# Mutating a minibinder against an AbiV family protein

The target is an AbiV family abortive infection protein from Pseudomonadota.

Target sequence: MHTLSVQQLYALRLAIFDNAAALHHESELLLRNEMYSRAYLLAHFCIEELGKIPILIGVISRLEKNEAVDWKDIKKRFTSHVSKIGSQNGHFYAFGRTSEVVGDSGIPWLIAANRSVPESYNKKNLSTYVDVKDGAILRPSDAIDKNGATKLVSYASDCLNAHRRSEELTNPIVYEAHEGGRLWEHAD

Starting binder: DIEEIIKLAIKKLRKRVKKYAKENGLSDDEIKQLSRILDDIKDFLIYYYRHLPKNDGKFLIILF

Computed backbone of the complex, before any changes:
Amino acid sequence: MHTLSVQQLYALRLAIFDNAAALHHESELLLRNEMYSRAYLLAHFCIEELGKIPILIGVISRLEKNEAVDWKDIKKRFTSHVSKIGSQNGHFYAFGRTSEVVGDSGIPWLIAANRSVPESYNKKNLSTYVDVKDGAILRPSDAIDKNGATKLVSYASDCLNAHRRSEELTNPIVYEAHEGGRLWEHAD
Amino acid sequence: DIEEIIKLAIKKLRKRVKKYAKENGLSDDEIKQLSRILDDIKDFLIYYYRHLPKNDGKFLIILF
């Protein structure tokens, strides 16, 4: 990942959001058709894709303040499944919980979510490949049931909705397009 | 100075998160990952402050 302008970063941010929305929509279709392992897989990719957005917001913020950006670190984070899942869990901690905004009441959740990141990545692999465990064939349908798929598709939906407001209110490509009749109200 | 308020709130939150993490046996690497997440939240909150209408009380609810 090389140097990008602020304008390119806003376009990239929107493209990522649109792709995450498509992944979530497709995960819902698969869930409704009882294709649980694949519904889980696409919901997982939705969450990873969304996890890129807080990283980009940090880059945009630094560039707007004329601060240096470590593009090598940004590239590393963009290509790390663990980093992207952790990034999205942090975003959900801050913005996705309606009654638990940033504060002490959410700390146990944030710690548990961060500790479960390696397991959630492993579960994505289980949703993808046939494996052998303890001498037995383990199929994706054995590893991912309806409840697991439903929970992750629901989490992906909540994450997506938390980002939708941010895109509409703070991405000029979105709010200047006037799509849906939306008007941006300014305090100043 | 809302940016300074956000920075101070995150600094205080970081201390609490570190305390909870140590009490629950998290490794230094796990704590470092949490610290990165808190840096992201700080940047995101500062970004929102600069890009959202200031007369909206919702921003203050986000802080605590």
């Amino acid at each position: 990942m090389h140097t990008l302008s602020v304008q390119q970063l806003y376009a990239l941010r929107l493209a990522i959001f649109d792709n995450a929305a498509a992944l979530h929509h497709e995960s819902e279709l698969l869930l409704r058709n009882e294709m649980y392992s694949r519904a889980y897989l696409l919901a997982h990719f939705c969450i990873e894709e969304l996890g890129k957005i807080p990283i980009l917001i940090g880059v945009i913020s630094r560039l707007e303040k004329n601060e240096a950006v470590d593009w090598k670190d940004i590239k590393k984070r963009f290509t790390s499944h663990v980093s992207k899942i952790g990034s999205q869990n942090g975003h959900f901690y801050a913005f996705g919980r309606t009654s638990e905004v940033v504060g002490d009441s959410g700390i146990p959740w944030l710690i548990a979510a961060n500790r479960s990141v390696p397991e959630s990545y492993n579960k994505k692999n289980l949703s993808t490949y046939v494996d052998v465990k303890d001498g037995a064939i383990l199929r994706p349908s054995d590893a991912i049931d309806k409840n697991g798929a439903t929970k992750l598709v629901s989490y992906a939906s909540d994450c997506l909705n938390a980002h939708r407001r941010s895109e509409e209110l703070t991405n000029p490509i979105v709010y200047e397009a006037h799509e849906g009749g939306r008007l941006w109200e300014h305090a100043d | 100075d809302i940016e300074e308020i956000i920075k101070l709130a995150i600094k205080k939150l970081r201390k609490r998160v570190k305390k909870y993490a140590k009490e629950n046996g998290l490794s230094d690497d796990e704590i470092k990952q949490l610290s990165r997440i808190l840096d992201d939240i700080k940047d995101f909150l500062i970004y929102y402050y600069r890009h959202l209408p200031k007369n909206d009380g919702k921003f203050l609810i986000i802080l605590f």

All structures and binding outcomes here are computed predictions, not measurements.

## A21G/Q33H/D43S

Does A21G/Q33H/D43S improve the starting binder, our baseline? No, predicted binding is about the same. All three binder residues originally only graze the target. His33 now rests against the target's Asn114, Gly21 stays marginal and Ser43 makes no lasting contact, so these positions probably contribute little.

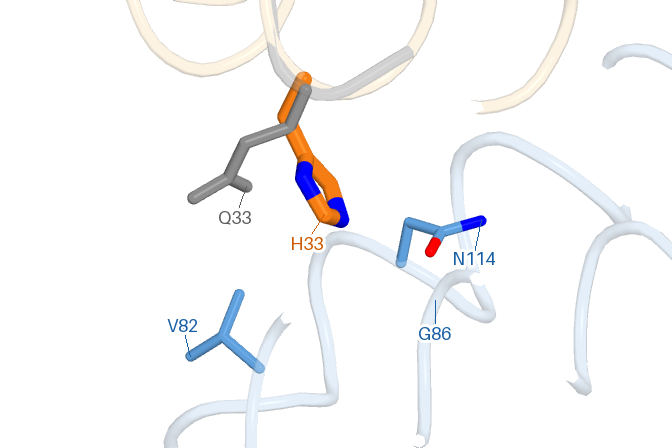
Q33H beside the target's Val82, Gly86 and Asn114, with the old side chain gray, the new one orange and target residues blue. Each close-up shows one of several predicted models, with close polar atoms joined by dashes; a bond that most other predictions lack is treated as absent in the text.

## E30F/R36G/Y47R

Is it true that E30F/R36G/Y47R binds more poorly than the baseline? Yes, far more poorly, by prediction. In the binder's second helix, Phe30 trades a salt bridge with the target's Arg115 for packing. Arg47 pairs with the target's Glu64, but abandons Ile57 and Thr170 and brings positive charge near Arg13. These costs may outweigh any relief from removing the binder's Arg36 beside the target's Arg77.

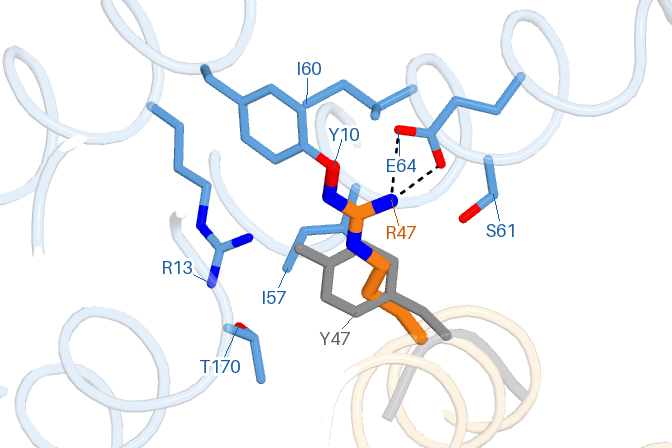
Y47R among the target's Tyr10, Arg13, Ile57 and Glu64.

## R16K/L34Y/Y47W

Would R16K/L34Y/Y47W outcompete the baseline? No, it is expected to lose. The binder's Lys16 preserves a salt bridge to the target's Asp104, and Tyr34 adds a hydrogen bond to the target's backbone at Ile111. Trp47 still packs, but loses tyrosine's hydrogen bonds to the target's Tyr10, Arg13 and Thr170, a plausible source of the decline.

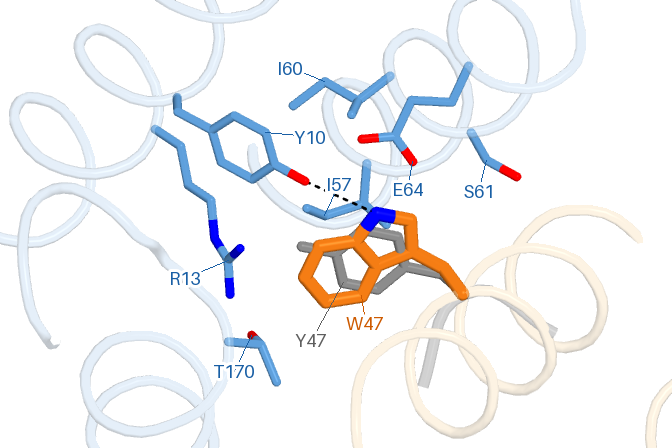
Y47W near the target's Tyr10, Arg13, Ile57 and Thr170.

## D40R/L52Y/K54R

Does D40R/L52Y/K54R bind more tightly than the baseline? No, modelled binding is weaker. The binder's Asp40 forms a salt bridge with the target's Arg77, and arginine turns that attraction into likely repulsion. In the binder's loop, Tyr52 keeps the target's Leu169 but loses Thr170, while position 54 has no stable contact either way.

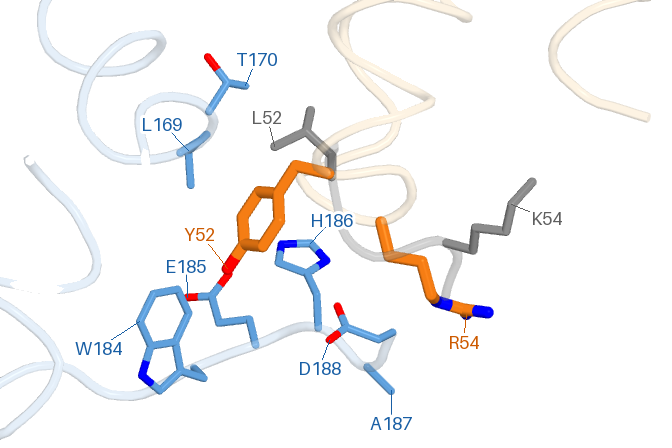
L52Y and K54R with the target's Leu169, Thr170 and Trp184.

## L26K/E30R/R50D

Does L26K/E30R/R50D gain or lose affinity? It is predicted to lose some. The binder's Leu26 packs against the target's Ile111 and Arg115, while Glu30 pairs with that arginine. Making both positive removes the hydrophobic contact and the salt bridge. Asp50 ends a like-charge encounter with the target's Lys65, but forms no lasting pair with it.

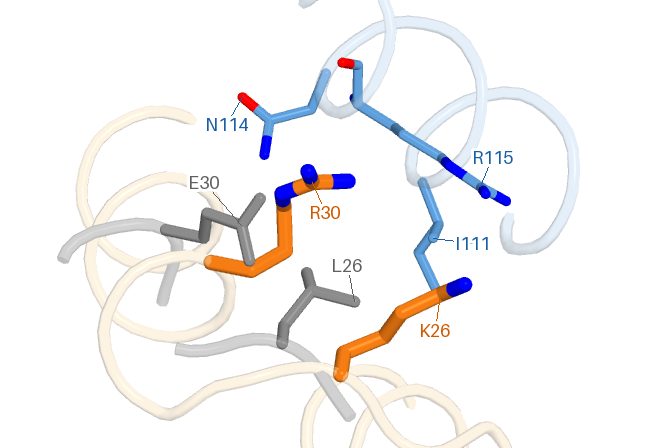
E30R and L26K around the target's Ile111, Asn114 and Arg115.

## E30Y/D43N/L45Y

Does E30Y/D43N/L45Y make a better binder? No, a worse one, the prediction says. The binder's Tyr45 extends beyond the target's Phe95 to Ala94 and Val102, hydrogen bonding to the Ala94 backbone, while Asn43 loses a faint contact. Tyr30 gives up the salt bridge to the target's Arg115, which the extra packing may not repay.

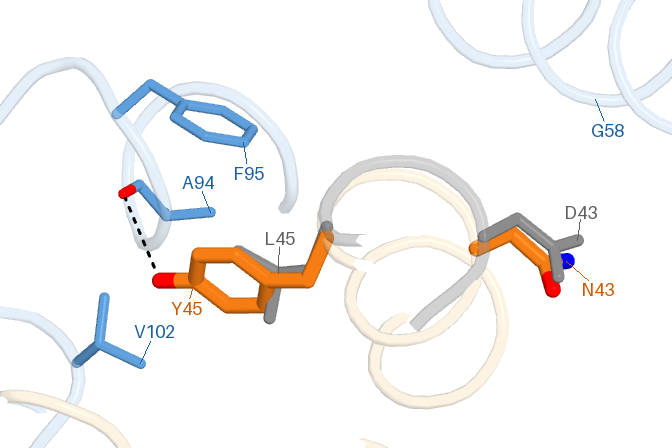
L45Y and D43N with the target's Gly58, Ala94, Phe95 and Val102.

## N24Q/K54Q/F64H

Is N24Q/K54Q/F64H a poorer binder than the baseline? No, computed binding is comparable. Gln24, ending the binder's first helix, gains a backbone hydrogen bond with the target's Arg115. Position 54 stays out of contact, and His64 loses only a brush with the target's Val102. These peripheral sites seem tolerant.

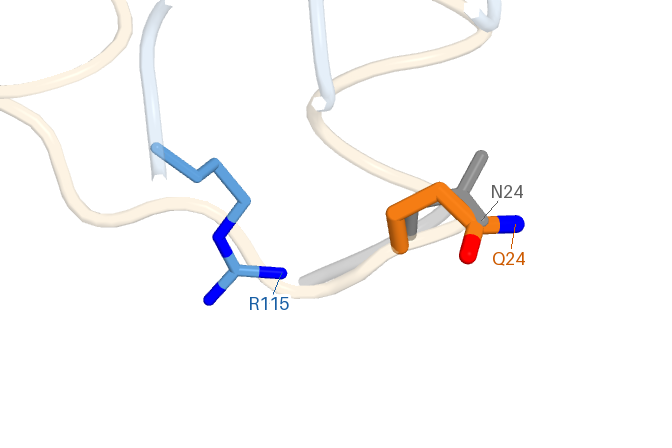
N24Q next to the target's Arg115.

## Y48F/K58I/I62V

Would Y48F/K58I/I62V beat the baseline to the target? Probably not, as they are predicted to be evenly matched. The binder's Phe48 loses the hydrogen bond to the target's Ser166 and contact with Phe95, but still packs against Ser166 and Thr170, suggesting the hydroxyl is dispensable. Neither new residue in the binder's third helix makes lasting contact.

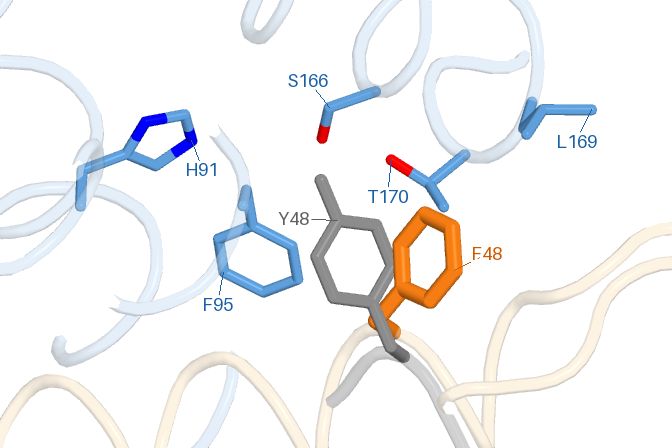
Y48F near the target's Phe95, Ser166 and Thr170.

## L34A/Y48A/L52Y

Does L34A/Y48A/L52Y hold the target more tightly? No, predicted binding is far weaker. The binder's Ala34 gives up leucine's packing against the target's Leu110, Ile111 and Asn114. Ala48 only skims the target's Thr170, which Tyr52 no longer contacts. Stripping bulk from two separate patches probably hurts, though their shares cannot be separated.

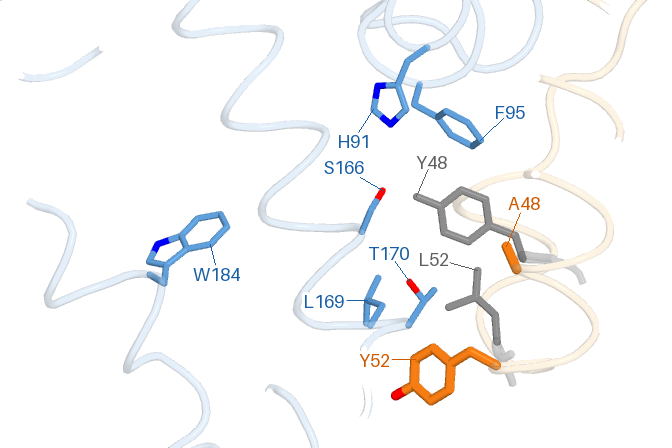
Y48A and L52Y with the target's Phe95, Ser166, Leu169 and Thr170.

## E30W/I41K/L45I

Is affinity gained or lost with E30W/I41K/L45I? Predicted affinity drops sharply. No reliable bound structure emerges, so only the old contacts offer clues. The binder's Ile41 lies against the target's Gly90, Tyr93 and Ala94, an unpromising place for lysine's charge. The mutations also replace the binder residues that meet the target's Arg115 and Phe95.

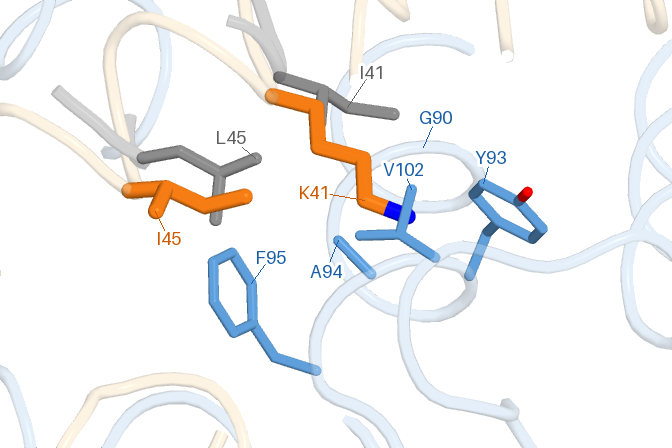
I41K and L45I with the target's Gly90, Tyr93, Ala94 and Phe95.

## L13A/N24A/L52A

Does L13A/N24A/L52A improve the binder? No, it is predicted to perform much like the baseline. The binder's Ala13 loses most of leucine's contact with the target's Tyr93 and Ile107, and Ala52 hardly reaches the target's Leu169 and Thr170. Ala24 gains a backbone hydrogen bond with the target's Arg115. Both leucines appear less important than their packing suggests.

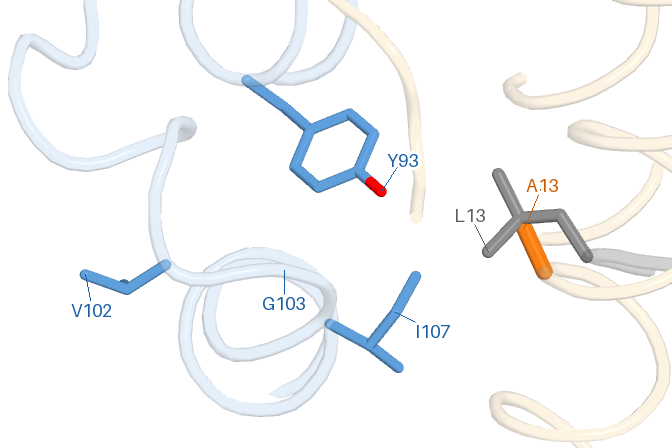
L13A near the target's Tyr93 and Ile107.

## R36Q/F44I/R50K

Is it true that R36Q/F44I/R50K binds more poorly than the baseline? No, it is predicted to bind more strongly, and becomes the new baseline. The binder's Gln36 packs against the target's Arg77 without arginine's competing charge. Ile44 keeps the target's Ile57 and Phe95 and reaches Pro54, while Lys50 remains near the target's Lys65. Reduced repulsion and a better hydrophobic fit could both contribute.

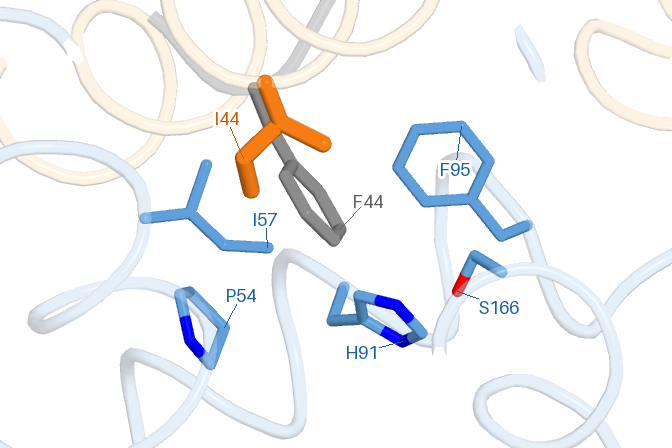
F44I among the target's Pro54, Ile57, His91 and Phe95.

## V17I/G25S/I37L

Would V17I/G25S/I37L outcompete this new baseline? No, it is expected to lose. The binder's Ile17 still meets the target's Ile107, and Ser25 remains marginal. Leu37 shifts from the target's Gly86 to Gly90, and the binder's Leu34 loses the target's Asn114. Side-chain shape may matter against this glycine-bearing helix, but these small changes explain little.

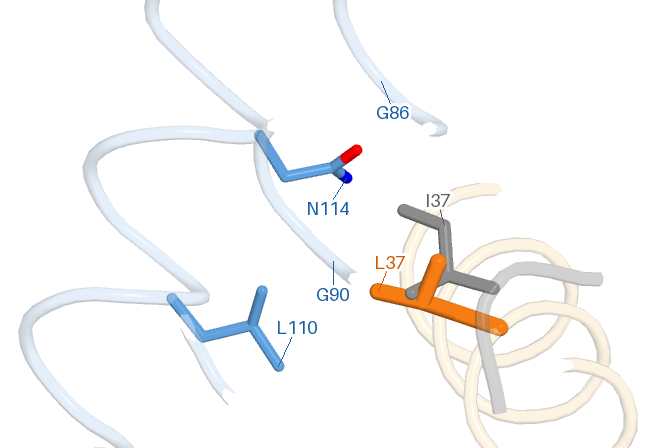
I37L beside the target's Gly86, Gly90 and Asn114.

## Q33N/I41V/Y47H

Does Q33N/I41V/Y47H bind more tightly than the baseline? Yes, it is modelled as tighter, and all three mutations carry forward. The binder's His47 packs against the target's Tyr10, Ile57 and Thr170 and keeps a hydrogen bond to Arg13. Val41 retains the target's Gly90 and Tyr93, while Asn33 stays peripheral. Smaller side chains may let the helix settle, since the binder's Glu30 and Ile37 both gain contact with the target's Asn114.

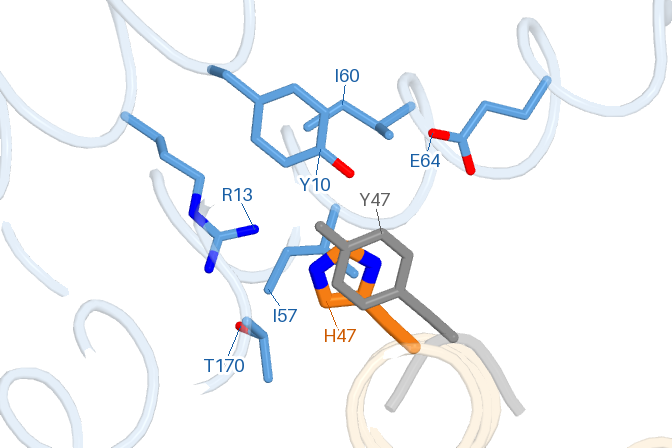
Y47H among the target's Tyr10, Arg13, Ile57 and Thr170.

## Q36S/I44Y/H47L

Does Q36S/I44Y/H47L gain or lose affinity against the updated baseline? It is predicted to lose affinity. The binder's Tyr44 adds a hydrogen bond to the target's Ser166, but Ser36 scarcely reaches the target's Arg77. Leu47 cannot hydrogen bond to the target's Arg13 and also loses Tyr10, so hydrophobic packing alone may be insufficient there.

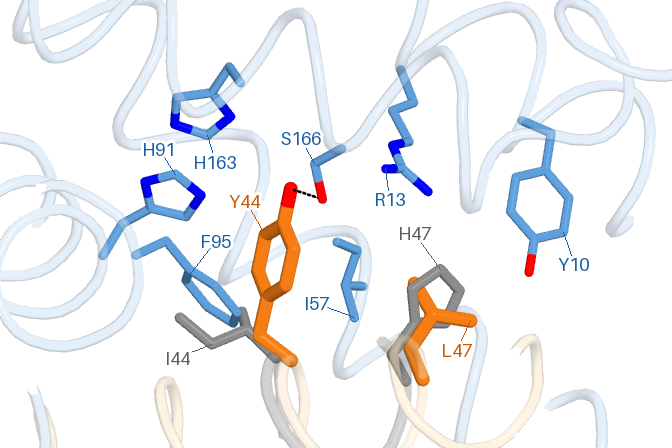
I44Y and H47L with the target's Tyr10, Arg13, Phe95 and Ser166.

## A21L/L45M/F64R

Does A21L/L45M/F64R make a better binder? No, it is computed to be worse. The binder's Leu21 gains packing on the target's Ile111 as its neighbor Leu26 loses it. Met45 keeps the target's Phe95 but loses Val102, which Arg64 only brushes. The binder's Tyr48 gains hydrogen bonds, so the contacts give no clear explanation.

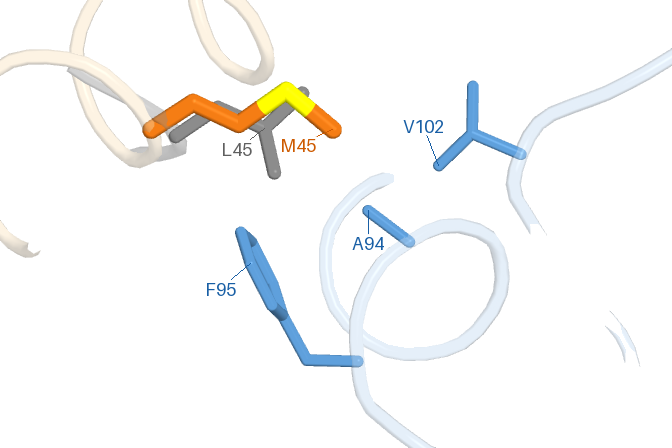
L45M near the target's Ala94, Phe95 and Val102.

## L13F/N33E/H47Q

Is L13F/N33E/H47Q a poorer binder than the baseline? Yes, according to the prediction. The binder's Phe13 adds contact with the target's Gly103, and Glu33 remains marginal. Gln47 hydrogen bonds to the target's Arg13 and Thr170 but no longer packs against Tyr10. The binder's Ile44 and Leu45 also lose the target's Ile57 and Phe95, respectively, hinting at a loosened hydrophobic center.

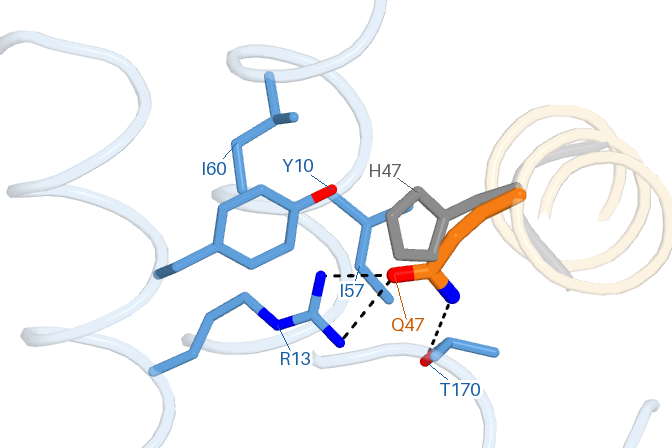
H47Q near the target's Tyr10, Arg13, Ile57 and Thr170.

## What this target wants from a binder

The best design combines R36Q/F44I/R50K with Q33N/I41V/Y47H. It is predicted to bind better than the start, with a confidently modelled interface.

Final binder: DIEEIIKLAIKKLRKRVKKYAKENGLSDDEIKNLSQILDDVKDILIHYYKHLPKNDGKFLIILF

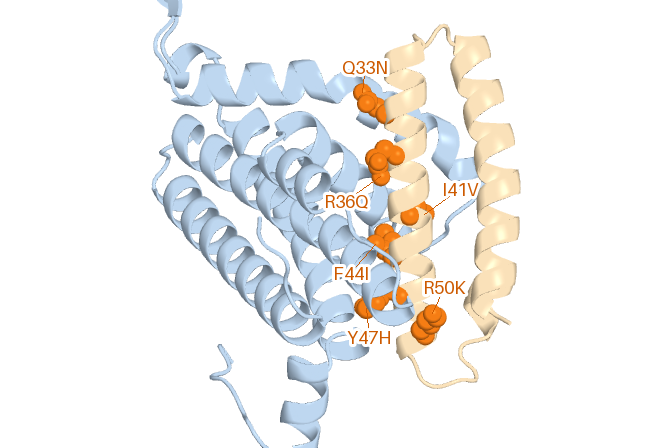
The final complex, with the target pale blue, the binder pale orange and side chains that differ from the start as orange spheres.

Because mutations came in threes, individual preferences are inferences. The predictions favor a second helix with compact hydrophobic residues: Leu34 against the target's Ile111, Ile37 against Gly86, Val41 against Gly90 and Tyr93, and Ile44 and Leu45 against Phe95. The binder's Val17, Tyr20 and Leu26 extend this surface across the target's Ile107 and Ile111.

At binder position 47, they favor histidine, which combines ring packing with a hydrogen bond to the target's Arg13. Variants carrying arginine, tryptophan, leucine or glutamine there all fall behind. Binder position 48 accepts either tyrosine or phenylalanine.

They also favor complementary charges: the binder's Glu30 and Asp40 facing the target's Arg115 and Arg77, neutral Gln36 beside Arg77, and a positive residue at binder position 16 facing the target's Asp104.

The changes to avoid, by these predictions, are replacing the binder's Glu30, adding positive charge at 26, 40 or 41, and cutting 34 and 48 down to alanine together. Extra bulk or another hydrogen bond does not reliably help.